Student: The target is an HTH marR-type domain-containing protein from Acidobacteriota.

Target sequence: MPRTTRSSDLPDVLAFMEGLWAVVHRMERLSKQMAAHGGVTGPQRLVLRLIGLFPGISAGDLAATLHLHPSTLTGVLRRLEAQQLLTRQPAAEDRRRTTLTLTRQGQRVSRNVRQTVEGAVAAALAQSPRAHRIATRRFLARLAACLDQELS

Starting binder: MDKEFEDILKDLHFMLMMGGPDSEEYKDFYERLADAMERKGVNDPDYVELADLLYQNSQADQEEMVKIRDKILEVVRKLLS

Predicted starting complex, target first:
Amino acid sequence: MPRTTRSSDLPDVLAFMEGLWAVVHRMERLSKQMAAHGGVTGPQRLVLRLIGLFPGISAGDLAATLHLHPSTLTGVLRRLEAQQLLTRQPAAEDRRRTTLTLTRQGQRVSRNVRQTVEGAVAAALAQSPRAHRIATRRFLARLAACLDQELS
Amino acid sequence: MDKEFEDILKDLHFMLMMGGPDSEEYKDFYERLADAMERKGVNDPDYVELADLLYQNSQADQEEMVKIRDKILEVVRKLLS
Repeated sequence: MPRTTRSSDLPDVLAFMEGLWAVVHRMERLSKQMAAHGGVTGPQRLVLRLIGLFPGISAGDLAATLHLHPSTLTGVLRRLEAQQLLTRQPAAEDRRRTTLTLTRQGQRVSRNVRQTVEGAVAAALAQSPRAHRIATRRFLARLAACLDQELS
Repeated sequence: MDKEFEDILKDLHFMLMMGGPDSEEYKDFYERLADAMERKGVNDPDYVELADLLYQNSQADQEEMVKIRDKILEVVRKLLS
């Protein structure tokens, strides 16, 4: 028995919002579990992974890639260096530029994605057809733009 | 919102969503926030609360750090809204 007459979009809107919030809530719970286990944090692991993917990347390029303020990245890099997971070296052609490389331990840590948010995302992507991955990214970008319009 | 505060809050939010910060990183955020608040004369109760929570977590062991984390996230989201 119907209790309310839906609008043309309302059931779809509610279904998308429910799904989005379920993902967000699960990501928050997993990030809390990651924080509780100690050791290398998720942000630290993400930085290590990017350095591994782009050997010799500068700190400046890394901050730009992550869309993080340089001060934030400086703190993360300091922690990783103190843990002996990366090294800094002057660039061969410009000694004022610093390049970043992983140590052997840093490489091992960067590959450990079990029980991590980024590992779960990677697993979901691997289990999805390429067309679905592309469509989903496009939808997320469109949603972000629509939300920006409402915030302005 | 002031660009400096916005940068701090957005980066802190990112760190929290990815399972950080650790205690030393909380100290870095505390120092940045407290310094900005002092230079700009900001006494807003929510910023004061955030600074206090960041300071507590910079001094906390792992177990205590996790307990305060949800409150930090709540305050960051309030300030970003």

Tutor: Every structure and binding effect discussed here is a prediction rather than a measurement.

Student: The first step makes D11→L, D70→E and L73→T in the binder. What happens?

Tutor: It comes out far behind in the prediction, with no reliable placement on the target. Binder D11 hydrogen-bonds to target T72 and the H69 backbone, which leucine's side chain cannot do. Binder D70 forms a salt bridge with target K32, while L73 has no steady contact. Losing D11's bonds is a plausible cause, though not isolated. The start remains the working design.

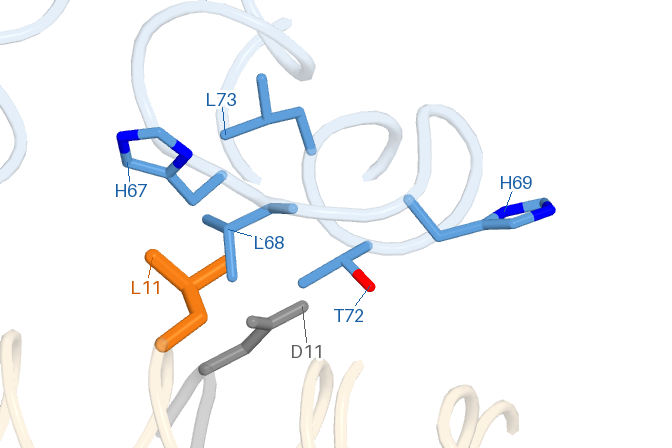
Binder D11→L near target L68, H69 and T72, with the old side chain gray, the new one orange and target residues blue. Here and below, any dashes link polar atoms that lie close in one sampled model; the text follows the consensus of the predictions, so the two can differ.

Student: What about Q62→P, in the binder's fourth helix?

Tutor: The prediction comes out about level. Glutamine hydrogen-bonds to the backbone of target A35 and rests against G38. Proline keeps only the G38 contact, so that bond seems dispensable here. The replacement is not kept.

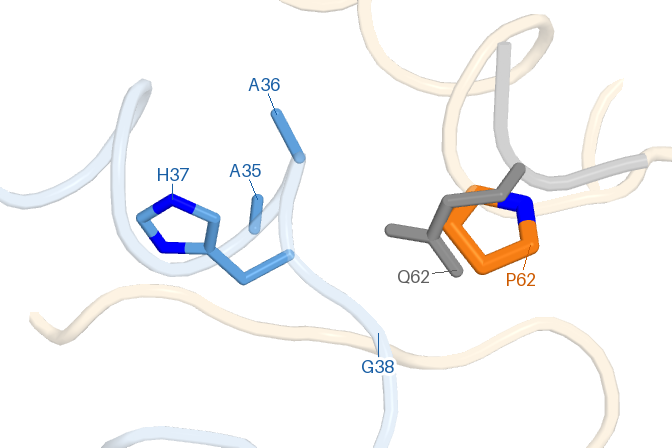
Binder Q62→P beside target A35, A36 and G38.

Student: And M18→L, D22→Q and E24→V together?

Tutor: That falls far behind, with no dependable pose. Binder M18 lies against target G42 and P43. D22, in the following loop, hydrogen-bonds to target Q44 and forms a salt bridge with R79, which binder E24 also touches. Removing both acids beside that arginine may be costly, but the replacements can't be judged separately. None is kept.

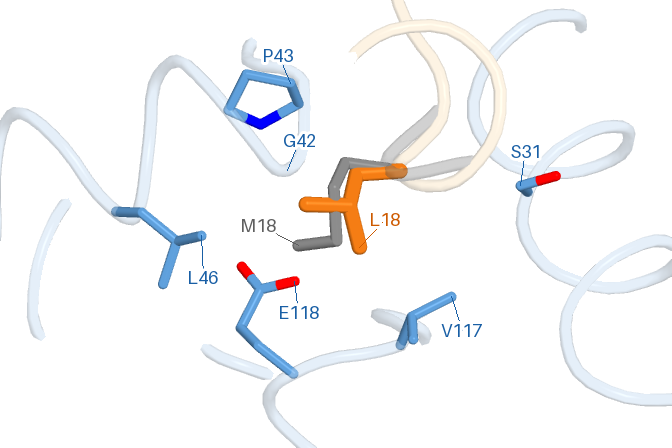
Binder M18→L near target G42, P43 and L46.

Student: How does M17→F, in the first helix, fare?

Tutor: It comes out ahead in the prediction and enters the working design. Methionine touches only target E28. Phenylalanine reaches both M27 and E28, and its backbone hydrogen-bonds to target S31. The broad, rigid ring probably covers this stretch of target helix better. Elsewhere, binder F29 now meets target T72.

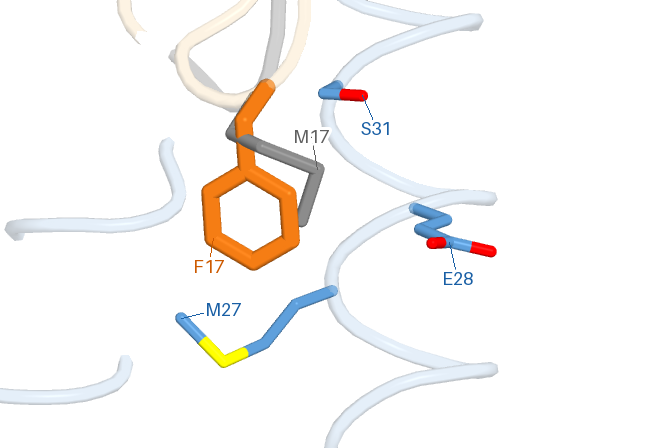
Binder F17, from M17→F, with target M27, E28 and S31.

Student: Next are L16→S and E25→N.

Tutor: The pair lands far behind, with no convincing bound arrangement, and is dropped. Binder L16 only grazes target S31, but E25, in the second helix, hydrogen-bonds to target Q44 and lies against R79. Asparagine is shorter and uncharged, so it may serve both poorly. Serine could also weaken the binder's own packing.

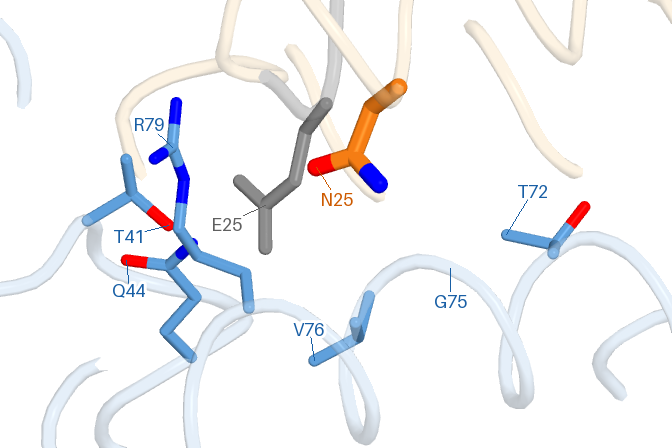
Binder E25→N near target Q44 and R79.

Student: What do P21→L and D28→W do?

Tutor: They put the design ahead in the prediction, and both carry forward. Binder loop position 21 just brushes target T41 either way. Position 28 trades a salt bridge with target R78 for packing against G75 and R78, plus a hydrogen bond to the S71 backbone. Glycine leaves room for a large ring, and arginine stacks well on tryptophan. That suggests W28 helps, though L21 may contribute.

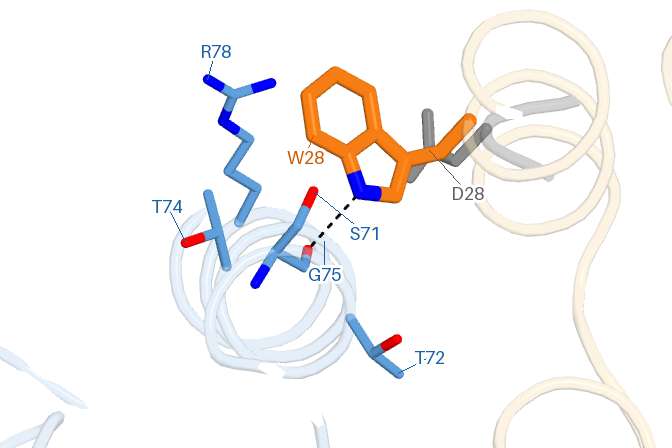
Binder D28→W with target S71, G75 and R78.

Student: Now K10→H, M18→H and A34→K?

Tutor: This set comes out far behind and is discarded. Binder M18 now touches target P43, V117 and E118, whereas histidine keeps only P43. Binder H10 skims target H67, and position 34 has no steady contact before or after. Binder M15, L16 and E25 also lose contacts, so the disturbance seems to spread.

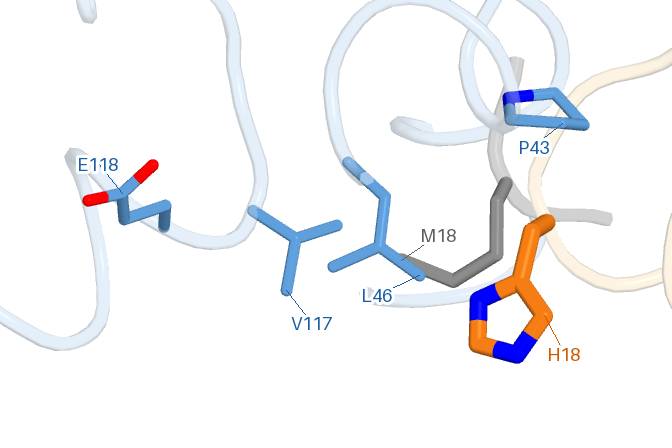
Binder M18→H near target P43, V117 and E118.

Student: Suppose M18→H is paired with L16→F.

Tutor: Again the prediction is far behind, and neither stays. Binder H18 meets target P43 and L46 but not V117 or E118. Position 16 loses its backbone hydrogen bond to target S31, and binder F17 leaves target E28. New contacts elsewhere, such as binder W28 with target T74, apparently don't compensate.

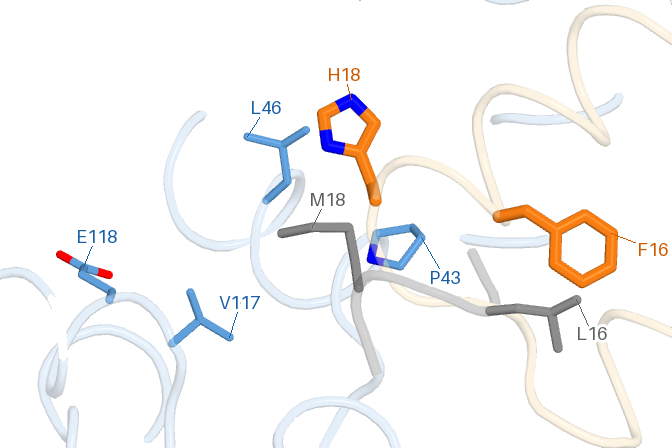
Binder M18→H and L16→F, with target P43, L46, V117 and E118.

Student: What about K10→H with R69→W?

Tutor: They come out roughly even with the working design, which stays as it is. Binder R69 hydrogen-bonds to target S31 and lies along K32 and A35. Tryptophan packs against S31 and K32 without that bond, and binder V66 gains contact with K32. New packing may offset lost hydrogen bonding. Binder H10 again only skims target H67.

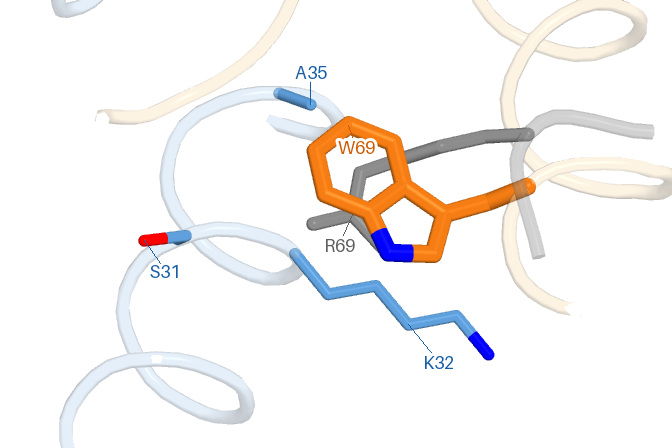
Binder R69→W beside target S31, K32 and A35.

Student: And M18→H by itself?

Tutor: It falls far behind in the prediction and is set aside, so this replacement alone is enough to hurt this working design. Histidine touches target P43 and L46 but gives up V117 and E118. Binder M15 loses target T72, and W28 loses its bond to target S71. Flexible, nonpolar methionine seems to suit this particular arrangement better than a polar ring.

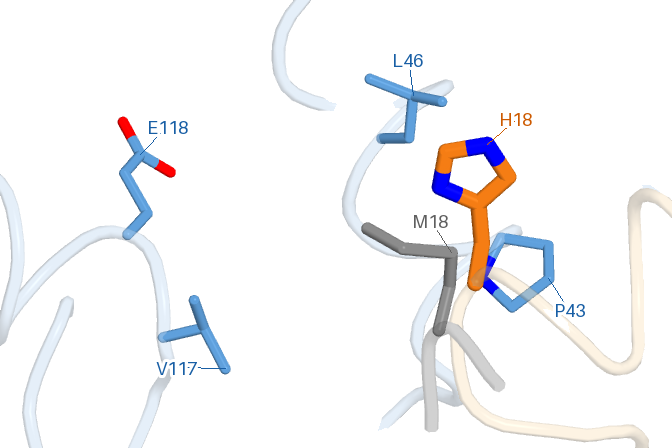
Binder M18→H with target P43, L46, V117 and E118.

Student: How do K10→H and Q62→P do together?

Tutor: They come out behind and are not kept. Binder H10 adds only its faint touch on target H67. P62 has no steady contact this time, giving up both the target A35 bond and the G38 packing. That detachment may explain the decline.

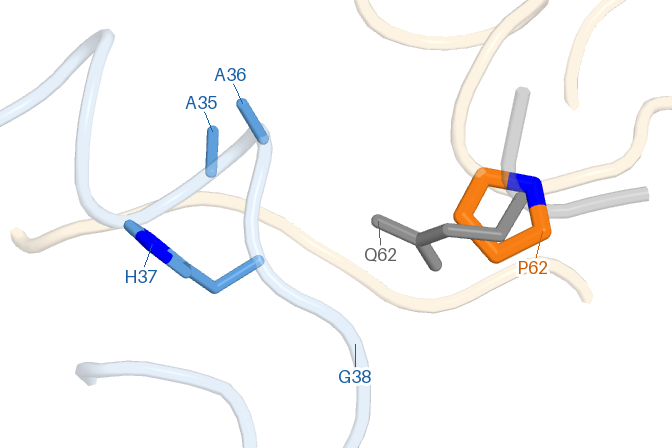
Binder Q62→P near target A35 and G38.

Student: Then D11→N, F14→L and L16→E, all in the first helix?

Tutor: The prediction puts them far behind, without a trustworthy pose, so they are dropped. Binder D11 and F14 both lie against target L68. Asparagine removes the charge beside target H69 and T72, leucine shrinks the aromatic surface, and glutamate puts a charge in a formerly nonpolar spot. Any of these could matter.

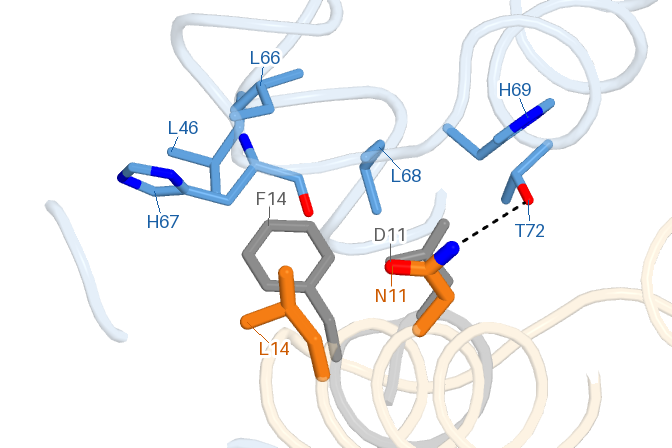
Binder D11→N and F14→L near target L68, H69 and T72.

Student: What if M18→H comes with R69→W?

Tutor: That finishes about level, leaving the working design unchanged. Binder H18 touches only target P43, while W69 covers S31, K32 and A35. Since M18→H alone is far behind, W69 appears to offset its cost, though the contacts don't show how.

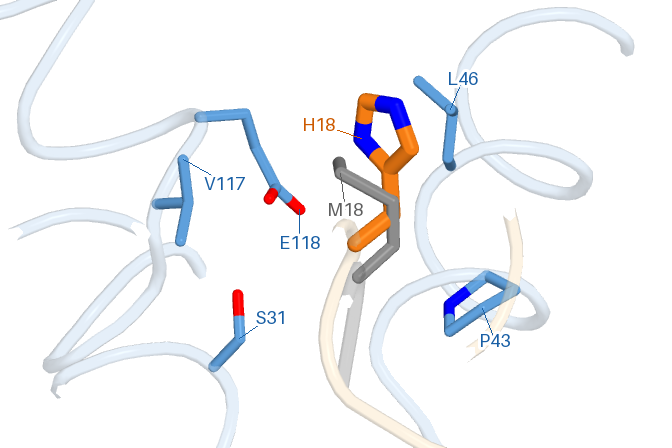
Binder M18→H with target S31, P43, V117 and E118.

Student: And Q62→P with R69→W?

Tutor: This pair comes out ahead in the prediction, and both join the working design. Binder P62 rests on target A36 and G38, W69 covers S31, K32 and A35, and V66 gains K32 and A35. The side-chain hydrogen bonds of Q62 and R69 give way to a broader nonpolar face, which plausibly suits small alanines and lysine's carbon chain. Neither replacement has given a gain without the other, so they may cooperate.

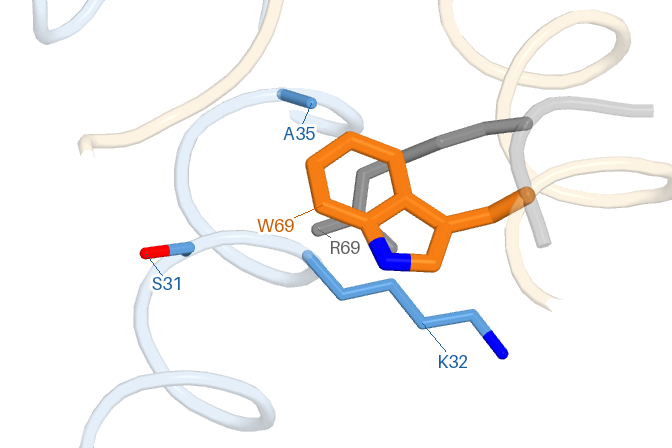
Binder R69→W against target S31, K32 and A35.

Student: What comes of L21→V and E63→R?

Tutor: The design slips behind, and both are left out. Binder position 21 still only brushes target T41, and position 63 only brushes A36. Binder G19 even gains a backbone hydrogen bond with target G42. The contacts don't explain this loss.

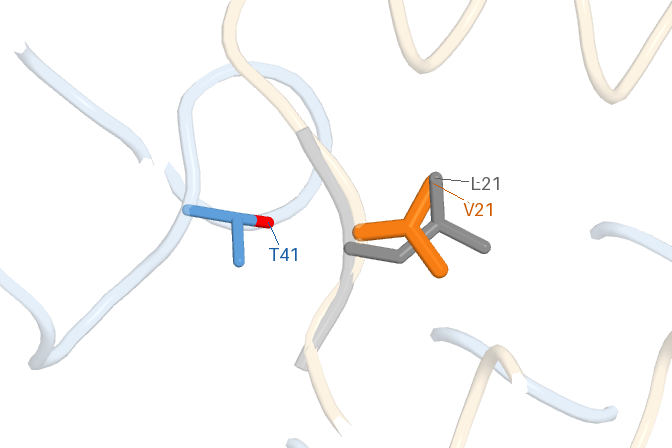
Binder L21→V beside target T41.

Student: How about L9→A, K10→H and M18→H?

Tutor: They come out ahead in the prediction, and all three are kept. Binder position 9 has no steady target contact, and H10 skims target H67. In this working design, binder M18 already touches only target P43, which histidine retains, so there may be less to lose than before. That doesn't explain the gain itself, and no single replacement can take the credit.

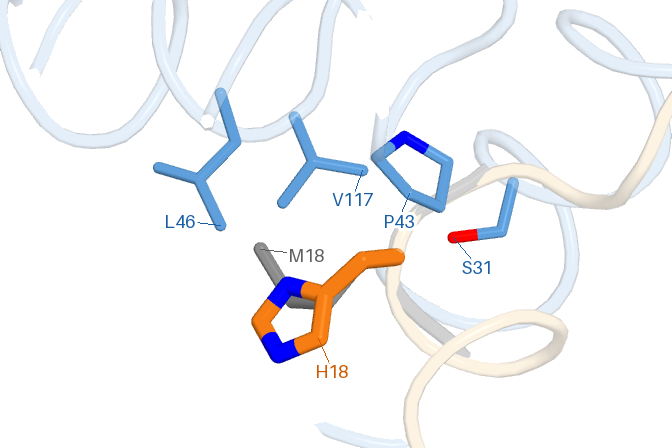
Binder M18→H near target P43, L46 and V117.

Student: Next, G19→V, L21→Q and E25→M?

Tutor: They end far behind, with no reliable docking, and are not adopted. Binder G19 hydrogen-bonds through its backbone to target S31, and branched valine may not fit that turn. L21 has only its light touch on target T41. Methionine at 25 removes the acid that bonds to target Q44 beside R79. The causes remain entangled.

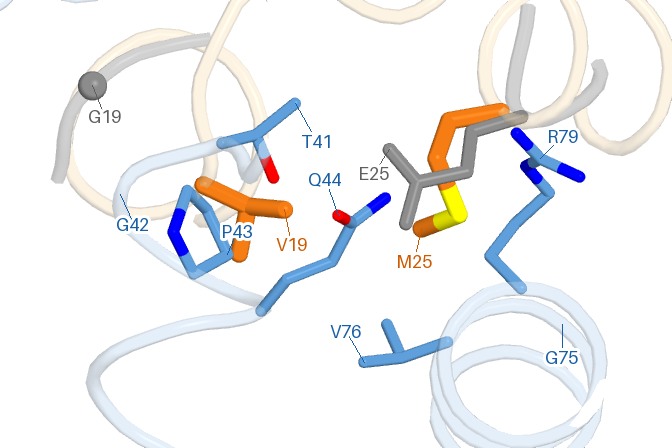
Binder G19→V and E25→M, laid onto the earlier design's pose, near target G42, Q44 and R79.

Student: And F14→Y, D22→E and E25→L?

Tutor: These also come out far behind, with no credible pose, so the working design stands. Tyrosine adds a hydroxyl near nonpolar target L68. Glutamate at binder position 22 keeps the charge but lengthens the reach toward target Q44 and R79, and leucine at 25 cannot form the side-chain bond to Q44. Every step replacing E25 falls far behind, though always with other replacements present.

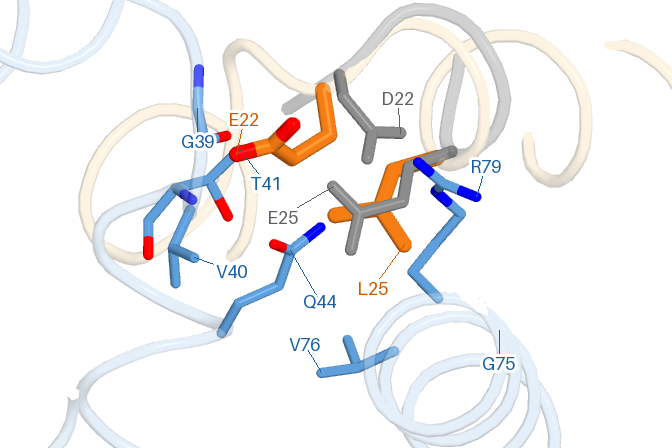
Binder D22→E and E25→L, laid onto the earlier design's pose, near target Q44 and R79.

Student: Which design is best overall?

Tutor: The one carrying L9→A, K10→H, M17→F, M18→H, P21→L, D28→W, Q62→P and R69→W. It is far ahead of the start in the prediction, with a confidently modelled interface.

Final binder: MDKEFEDIAHDLHFMLFHGGLDSEEYKWFYERLADAMERKGVNDPDYVELADLLYQNSQADPEEMVKIWDKILEVVRKLLS

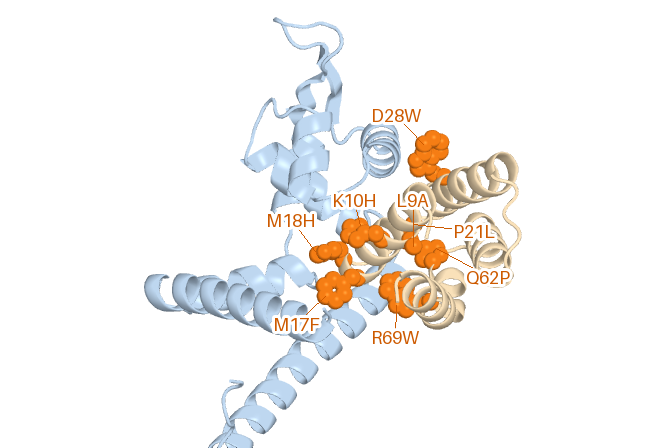
The whole final complex, with the target pale blue, the binder pale orange and side chains that differ from the start as orange spheres.

Student: So what does this target want from a binder?

Tutor: The predictions favor broad rings against its helices: binder F17 on target M27 and E28, W28 on G75 and R78, and W69 with P62 and V66 along the stretch from target S31 to G38. Only F17 shows its benefit in isolation. Binder F14 adds nonpolar packing on target L68, and M15 on P43 and V76.

They also favor keeping the polar anchors: binder D11 at target H69 and T72, D22 and E25 at Q44 and R79, and R32 at S71 and T72. Salt bridges join binder D70 to target K32, and binder R77 to target E28.

The predictions argue against disturbing binder D11, D22, E25, F14, L16 or G19, although that evidence comes from combined replacements. At binder position 18, beside target P43, they favor avoiding histidine unless the rest of the design supports it: it holds its own only where W69 is also present.